# Nanobody substitutions against restriction endonuclease subunit S

The target is bacterial restriction endonuclease subunit S: MKFKEYLLKDIATITMGQSPKSQFYNEDGKGIEFLQGVRTFGEDFPYFDTYTTKYNRLAHKNSILFSVRAPVGRVNWATKNIAIGRGVASISVKDMVYDRYVYYFFKKMGSFYDKKGECKIFCVNF

Starting nanobody, numbered sequentially along the chain: QVQLVESGGGLVQAGGSLRLSCAASGFTVRDNTMWWYRQAPGKEREWVAAIGYGGGETWYADSVKGRFTISRDNAKNTVYLQMNSLKPEDTAVYYCNVDIDYSPYEQEDYWGQGTQVTVSA

The predicted pose of the binder on its target:
């Protein structure tokens, strides 16, 4: 087998978070769940205590949530459509067959990206 | 450079209609949630309507639901606010607004100069 280096942008759509306007935040379950950053990430799945009725950016269900602020590189699965704030990016793998590979790659390599701002994924030659 | 230029305001009698336009440059309206606000004299700026990025959802303030419609034309990079059944209390300067991400650490908030809407009794 032969390794082939890809930039993340070549195999996934990356959506950088953008916090909703603060006038639409609530803790009353109105609208959709909102992740401001890594605070409510779990081991693999987030919990939610904040909601928003309007949003600037959305992570789609089954995408990978990636922390882009300290601590950089934590990942969780988006269990639903989630409004994402400035501390979170969403990674939607273009071929869902590889979504688990990409997730566990980042889970093992998370701290590496704190200094680079860019990810590389090694793929075996098909 | 990000720019937003509103147009289409004017004087109209109560019950009338106007269509506001927000021509955008320096970014793509398809990829961003676009917002309309208004500010009446002596009052705080208030949210009116929004259209979510992509094929996104539309949202309206209660005071304008059923009368105003937000839309966009991605080919013209332009957002519209169709205002029907106008009332004197709709008199305000109307502003187009967008938040733009430059990096995980840098987000900027942009406003147009506004367009005056005046609704006479």
């Amino acid at each position: 087998m032969k390794f082939k280096e890809y930039l993340l942008k070549d195999i996934a759509t990356i959506t950088m978070g953008q916090s909703p306007k603060s006038q639409f935040y609530n803790e009353d379950g109105k609208g959709i769940e909102f992740l401001q950053g890594v605070r409510t990430f779990g081991e693999d799945f987030p919990y939610f205590d904040t909601y928003t009725t309007k949003y600037n950016r959305l992570a789609h269900k089954n995408s990978i949530l990636f922390s882009v602020r300290a601590p950089v590189g934590r990942v969780n699965w988006a269990t639903k459509n989630i409004a994402i704030g400035r501390g979170v990016a969403s990674i939607s793998v273009k071929d869902m067959v590889y979504d688990r590979y990409v997730y566990y790659f980042f889970k093992k390599m998370g701290s590496f990206y704190d200094k680079k701002g860019e990810c590389k994924i090694f793929c075996v030659n098909f | 450079q990000v720019q937003l230029v509103e147009s289409g305001g004017g004087l109209v009698q109560a019950g009338g209609s106007l269509r506001l336009s927000c021509a955008a440059s320096g970014f793509t309206v398809r990829d961003n949630t676009m917002w309309w606000y208004r500010q009446a004299p002596g009052k705080e700026r208030e949210w009116v309507a929004a259209i979510g990025y992509g094929g996104g959802e539309t949202w309206y303030a209660d005071s304008v639901k059923g009368r105003f419609t937000i839309s966009r034309d991605n080919a013209k990079n332009t957002v519209y606010l169709q205002m029907n059944s106008l009332k004197p209390e709709d008199t305000a300067v109307y502003y187009c607004n967008v938040d733009i991400d430059y990096s995980p650490y840098e987000q900027e908030d942009y406003w147009g100069q506004g367009t005056q809407v005046t609704v006479s009794a």

All structures and effects described here come from computation rather than experiment.

## 1. W35S/I100Q

Consider W35S/I100Q, which is predicted to worsen binding greatly. In CDR1, Trp35 lies against target Lys21, Phe24 and Lys54 and hydrogen-bonds to target Asn56, while CDR3 Ile100 only grazes target Gln18. The mutant has no reliable pose, plausibly because serine cannot fill the indole's space, although neither substitution is tested alone.

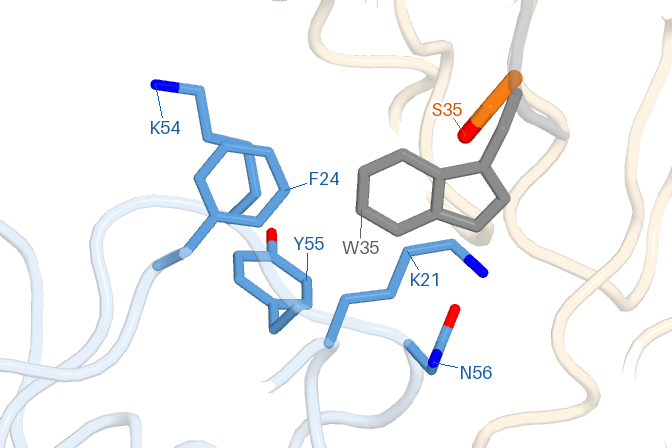
W35S overlaid on the earlier pose, with the old side chain gray, the new one orange, and target residues including Lys21, Phe24 and Asn56 blue. Dashes in these pictures mark polar contacts in a single prediction; the text counts only contacts that most of the models share.

## 2. Y53T/I100S

The model suggests that Y53T/I100S leaves affinity far lower than before. CDR2 Tyr53 rests along target Tyr55 through Leu58 and hydrogen-bonds to that leucine's backbone. Threonine is probably too short to do the same, but the mutant's placement is uncertain and I100S may contribute.

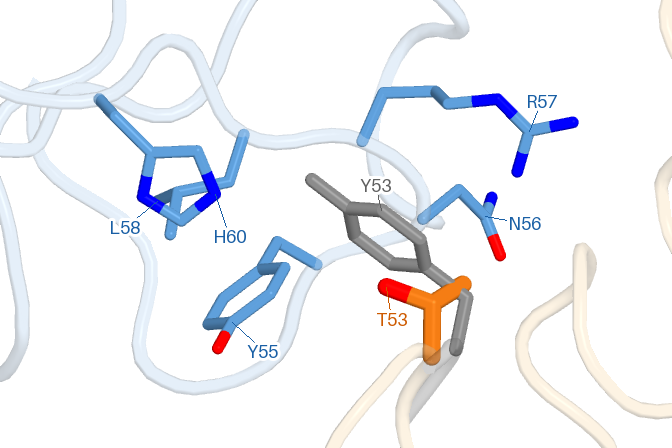
Y53T overlaid on the earlier pose, beside target Tyr55 through Leu58.

## 3. W35M/Y105F

The predicted effect of W35M/Y105F on binding is a large reduction. Methionine lacks the flat ring and hydrogen-bond donor of binder Trp35, while Y105F removes a hydroxyl from the CDR3 ring touching target Arg69. No dependable complex emerges, and the lost indole seems the likelier cause.

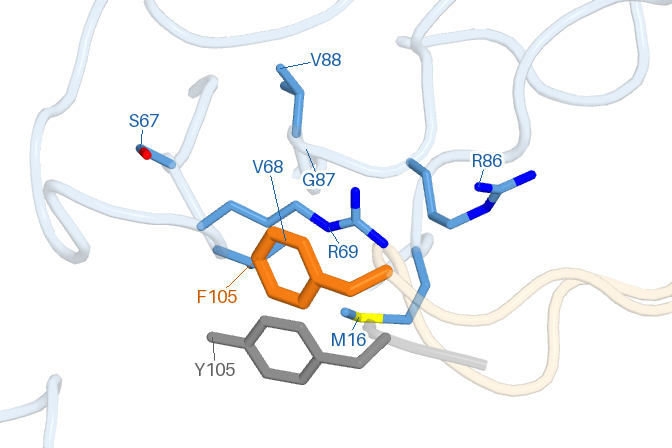
Y105F overlaid on the earlier pose, near target Val68, Arg69 and Arg86.

## 4. Y53L/N97T

Here's the takeaway for Y53L/N97T: predicted binding deteriorates sharply. Leucine has no hydroxyl to offer the backbone of target Leu58, and threonine may not reach target Lys21 as CDR3 Asn97 does for its hydrogen bond. Without a trustworthy pose, both explanations remain open.

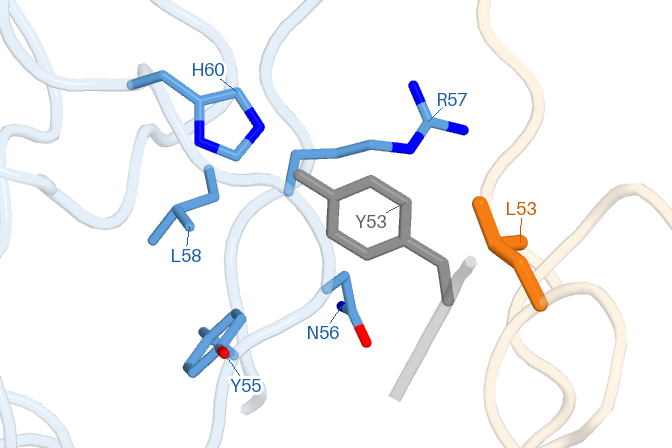
Y53L beside target Tyr55 through Leu58.

## 5. W59F/D99Y

Consider W59F/D99Y, which is expected to weaken binding severely. CDR3 Asp99 forms a salt bridge with target Lys21 and hydrogen bonds with target Asn56 and Gln18, the latter through its own backbone. Tyrosine removes the charge and adds bulk, while W59F shrinks the CDR2 ring covering target Lys54 and Tyr55. Either could explain why the mutant cannot be placed reliably.

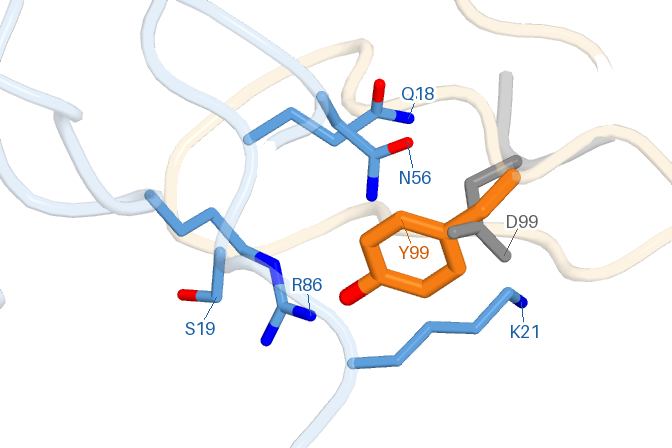
D99Y overlaid on the earlier pose, near target Gln18, Lys21 and Asn56.

## 6. Y53P/D101E

The model suggests that Y53P/D101E leaves affinity much lower. Proline removes the ring of binder Tyr53 and constrains the backbone, while glutamate lengthens the CDR3 side chain beside target Gln18. The pose is unresolved, so blaming the lost ring is only an inference.

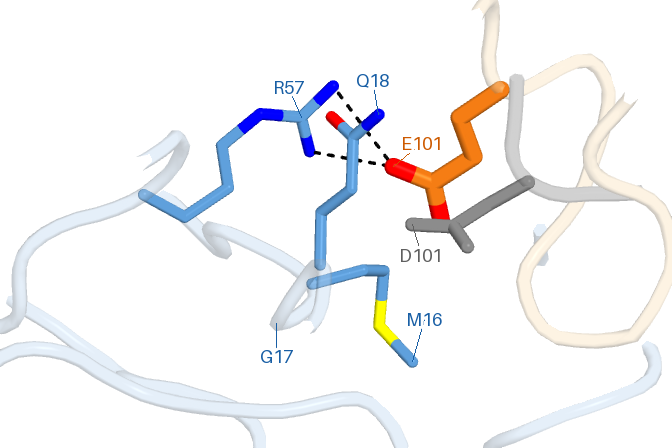
D101E near target Gln18 and Arg57.

## 7. Y102T/D109E

The predicted effect of Y102T/D109E on binding is an improvement. In CDR3, Glu109 keeps the salt bridge to target Lys21, and position 102 makes no lasting contact before or after. Binder Glu57 and Asp101 gain hydrogen bonds to target Tyr55 and Gln18, respectively, while some contacts go, including that of binder Pro104 with target Val68. The loop may settle differently, through either substitution. This mutant replaces the starting nanobody as the working design.

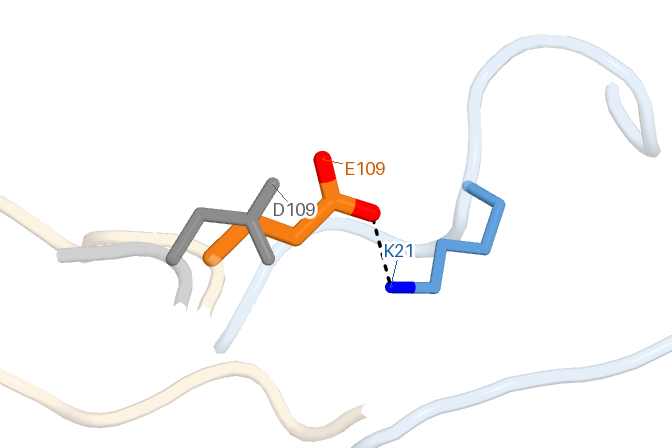
D109E beside target Lys21.

## 8. D99Y/D101Q

Here's the takeaway for D99Y/D101Q: computed binding falls steeply. Binder Asp99 and Asp101 pair with target Lys21 and Arg57, respectively, and both charges disappear. As with the earlier D99Y mutant, no clear pose results, which casts suspicion on the tyrosine.

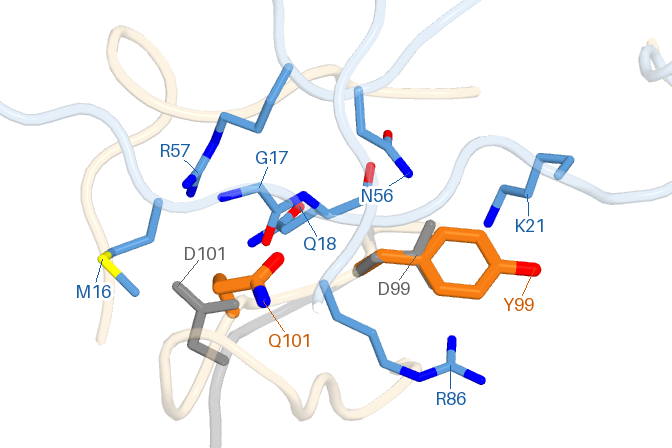
D99Y/D101Q overlaid on the earlier pose, near target Gln18, Lys21 and Arg57.

## 9. E106H/E109Y

Consider E106H/E109Y, which is predicted to make binding far worse. Binder Glu106 only brushes target Arg69, whereas binder Glu109 forms a salt bridge with target Lys21. Removing two acids facing a basic surface may be why the model finds no convincing complex.

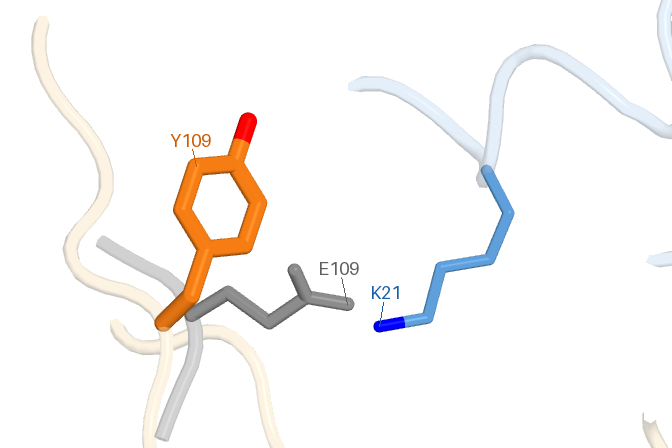
E109Y overlaid on the earlier pose, beside target Lys21.

## 10. I100T/D101E

The model suggests that I100T/D101E leaves affinity about where it was. Binder Thr100 remains peripheral, and binder Glu101 preserves the hydrogen bond to target Gln18 and the salt bridge to target Arg57. Gains and losses elsewhere appear to balance, and neither substitution is kept.

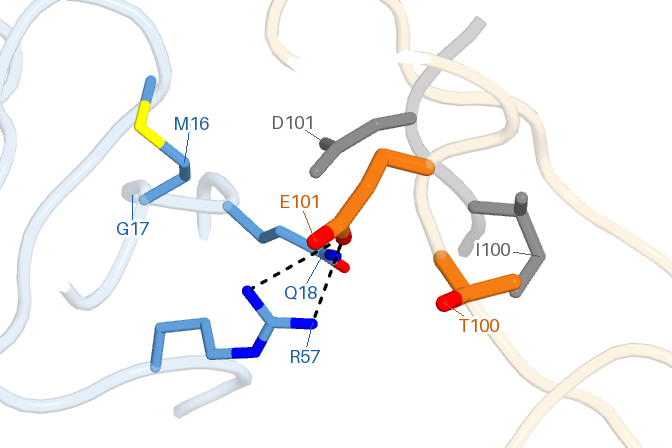
I100T/D101E near target Gln18 and Arg57.

## 11. Y53P/Q107S

The predicted effect of Y53P/Q107S on binding, judged against the working design, is a reduction. Binder Pro53 only skims target Tyr55 and Asn56, losing the tyrosine's packing and hydrogen bond. In CDR3, Ser107 scarcely reaches target Gln18 and lacks glutamine's bond to the backbone of target Ser19. Both replacements seem too short for their sites.

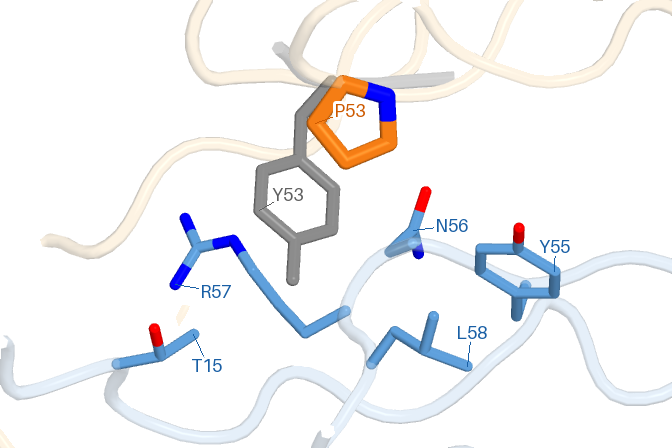
Y53P beside target Tyr55 through Leu58.

## 12. G52V/Y105F

Here's the takeaway for G52V/Y105F: predicted binding improves. CDR2 Val52 sits against target Tyr55, where glycine made no stable contact. Binder Phe105 retains the tyrosine's contact with target Val68 and its backbone hydrogen bond to target Arg69. Valine's added nonpolar surface plausibly outweighs a few contacts lost elsewhere, though it is not tested alone. Both substitutions are carried forward.

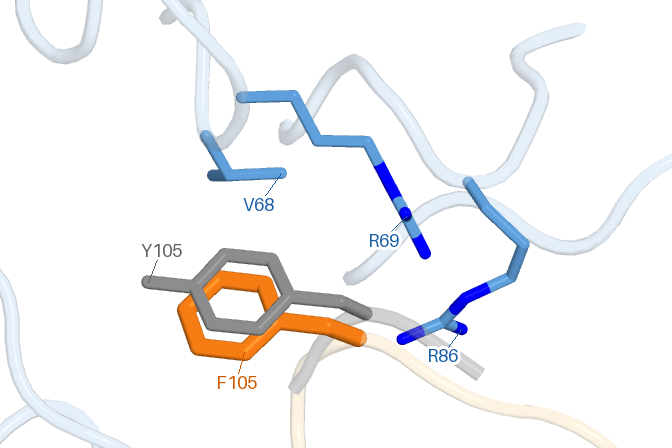
Y105F near target Val68, Arg69 and Arg86.

## 13. F105Y/Q107E

Consider F105Y/Q107E, which is expected to leave binding essentially alone. Binder Tyr105 still touches target Val68 but loses the backbone bond to target Arg69. Binder Glu107 reproduces glutamine's contacts with target Gln18, Ser19 and Arg86, suggesting that shape matters more than charge here. The working design is unchanged.

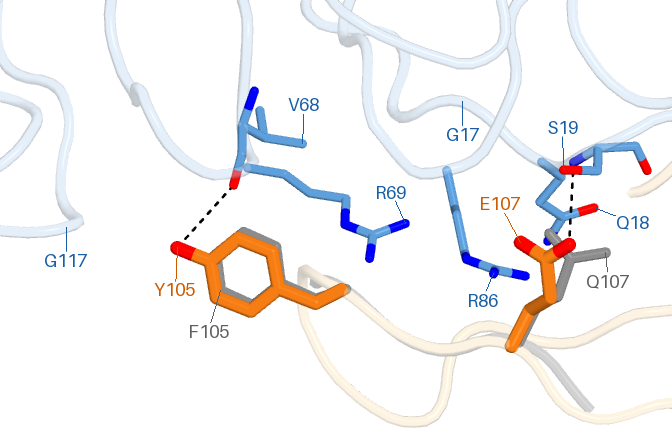
F105Y/Q107E near target Ser19, Val68, Arg69 and Arg86.

## 14. D99R/P104H

The model suggests that D99R/P104H leaves affinity far lower. Binder Pro104 has only a glancing contact with target Met16, but D99R puts a positive charge where an acid paired with target Lys21. Repulsion and crowding could account for the lack of a settled pose.

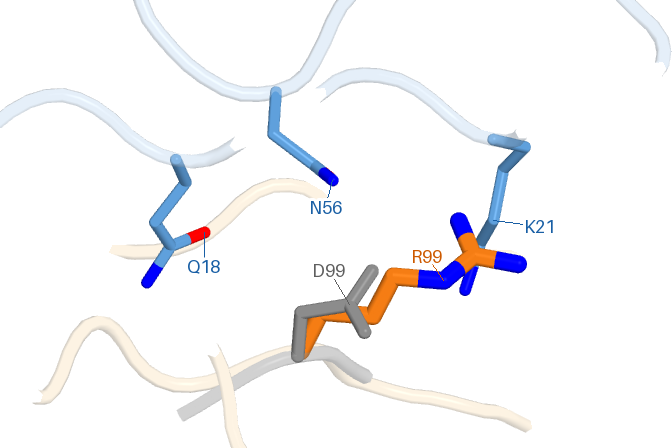
D99R overlaid on the earlier pose, near target Gln18, Lys21 and Asn56.

## 15. D101N/F105I

The computed effect of D101N/F105I on binding is an improvement. Binder Asn101 gives up the salt bridge to target Arg57, but keeps the hydrogen bond to target Gln18, packs against it, and adds a bond to the backbone of target Gly17. Unlike a carboxylate, its amide can donate hydrogen bonds. Binder Ile105 keeps phenylalanine's contacts and adds packing against target Arg69. Either change may supply the gain, and both join the working design.

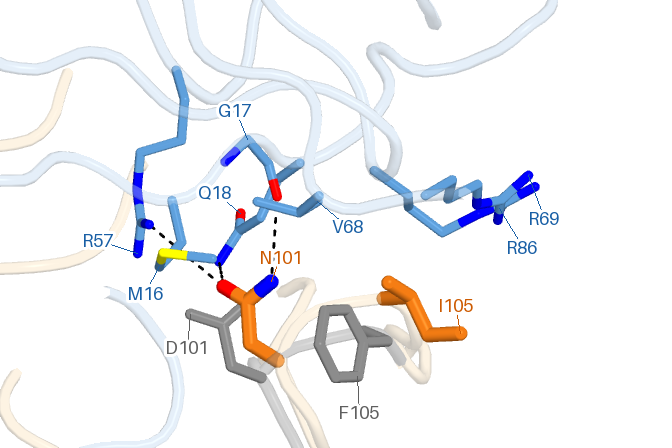
D101N/F105I near target Gly17, Gln18, Val68 and Arg69.

## 16. D99E/E106P

Here's the takeaway for D99E/E106P: predicted binding deteriorates greatly. Binder Glu99 still engages target Lys21 and Asn56, but loses its packing on the latter and its backbone bond to target Gln18. Binder Pro106 makes no steady contact. Nearby, binder Asn101 loses its bond to target Gln18, and binder Ile105 its packing against target Val68 and Arg69. The longer acid, the rigid proline or both may distort CDR3, and neither is kept.

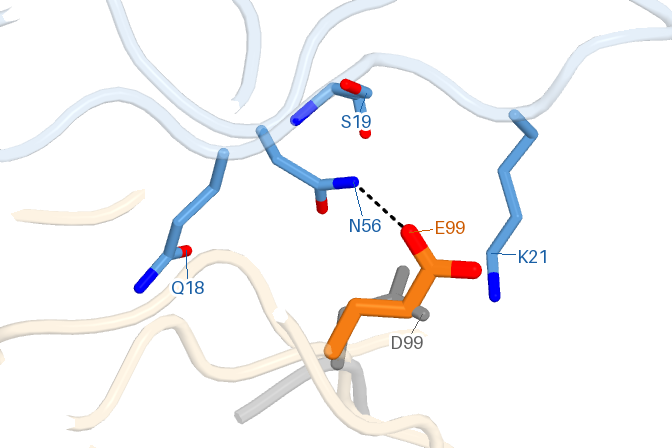
D99E near target Gln18, Lys21 and Asn56.

## What the predictions favor

The best design carries G52V/D101N/Y102T/Y105I/D109E and is predicted to bind far better than the starting nanobody, with a confidently modelled interface.

Its sequence: QVQLVESGGGLVQAGGSLRLSCAASGFTVRDNTMWWYRQAPGKEREWVAAIVYGGGETWYADSVKGRFTISRDNAKNTVYLQMNSLKPEDTAVYYCNVDINTSPIEQEEYWGQGTQVTVSA

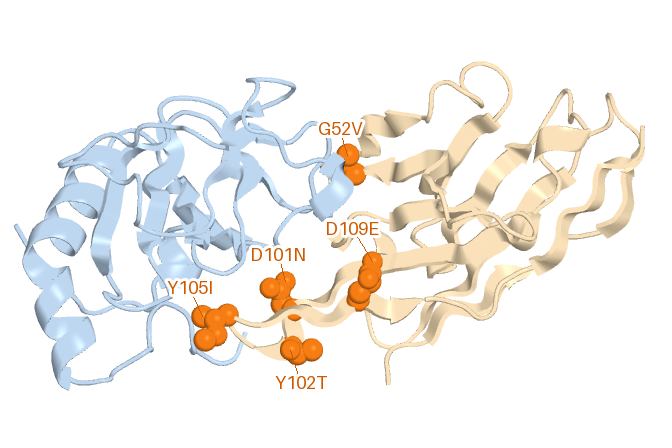
The final complex, with the target pale blue, the binder pale orange and side chains that differ from the start as orange spheres.

The predictions favor large aromatics at binder positions 35, 47, 53 and 59, covering target Phe24 and the stretch from Lys54 to Leu58, with a small hydrophobic residue at binder position 52 against target Tyr55. Around target Lys21 they favor polar and acidic partners: binder Asn97, Asp99 and Glu109.

Elsewhere in CDR3, position 101 suits a hydrogen-bonding partner for target Gln18 and need not be charged. Position 105 suits a hydrophobic side chain against target Val68 and Arg69 and need not be aromatic. At position 107, glutamine or glutamate reaches the backbone of target Ser19.

The predictions argue against shrinking binder Trp35 or Tyr53, replacing binder Asp99 even with glutamate, or removing the acid at binder position 109. Because every mutant pairs two substitutions, these preferences for single positions remain inferences.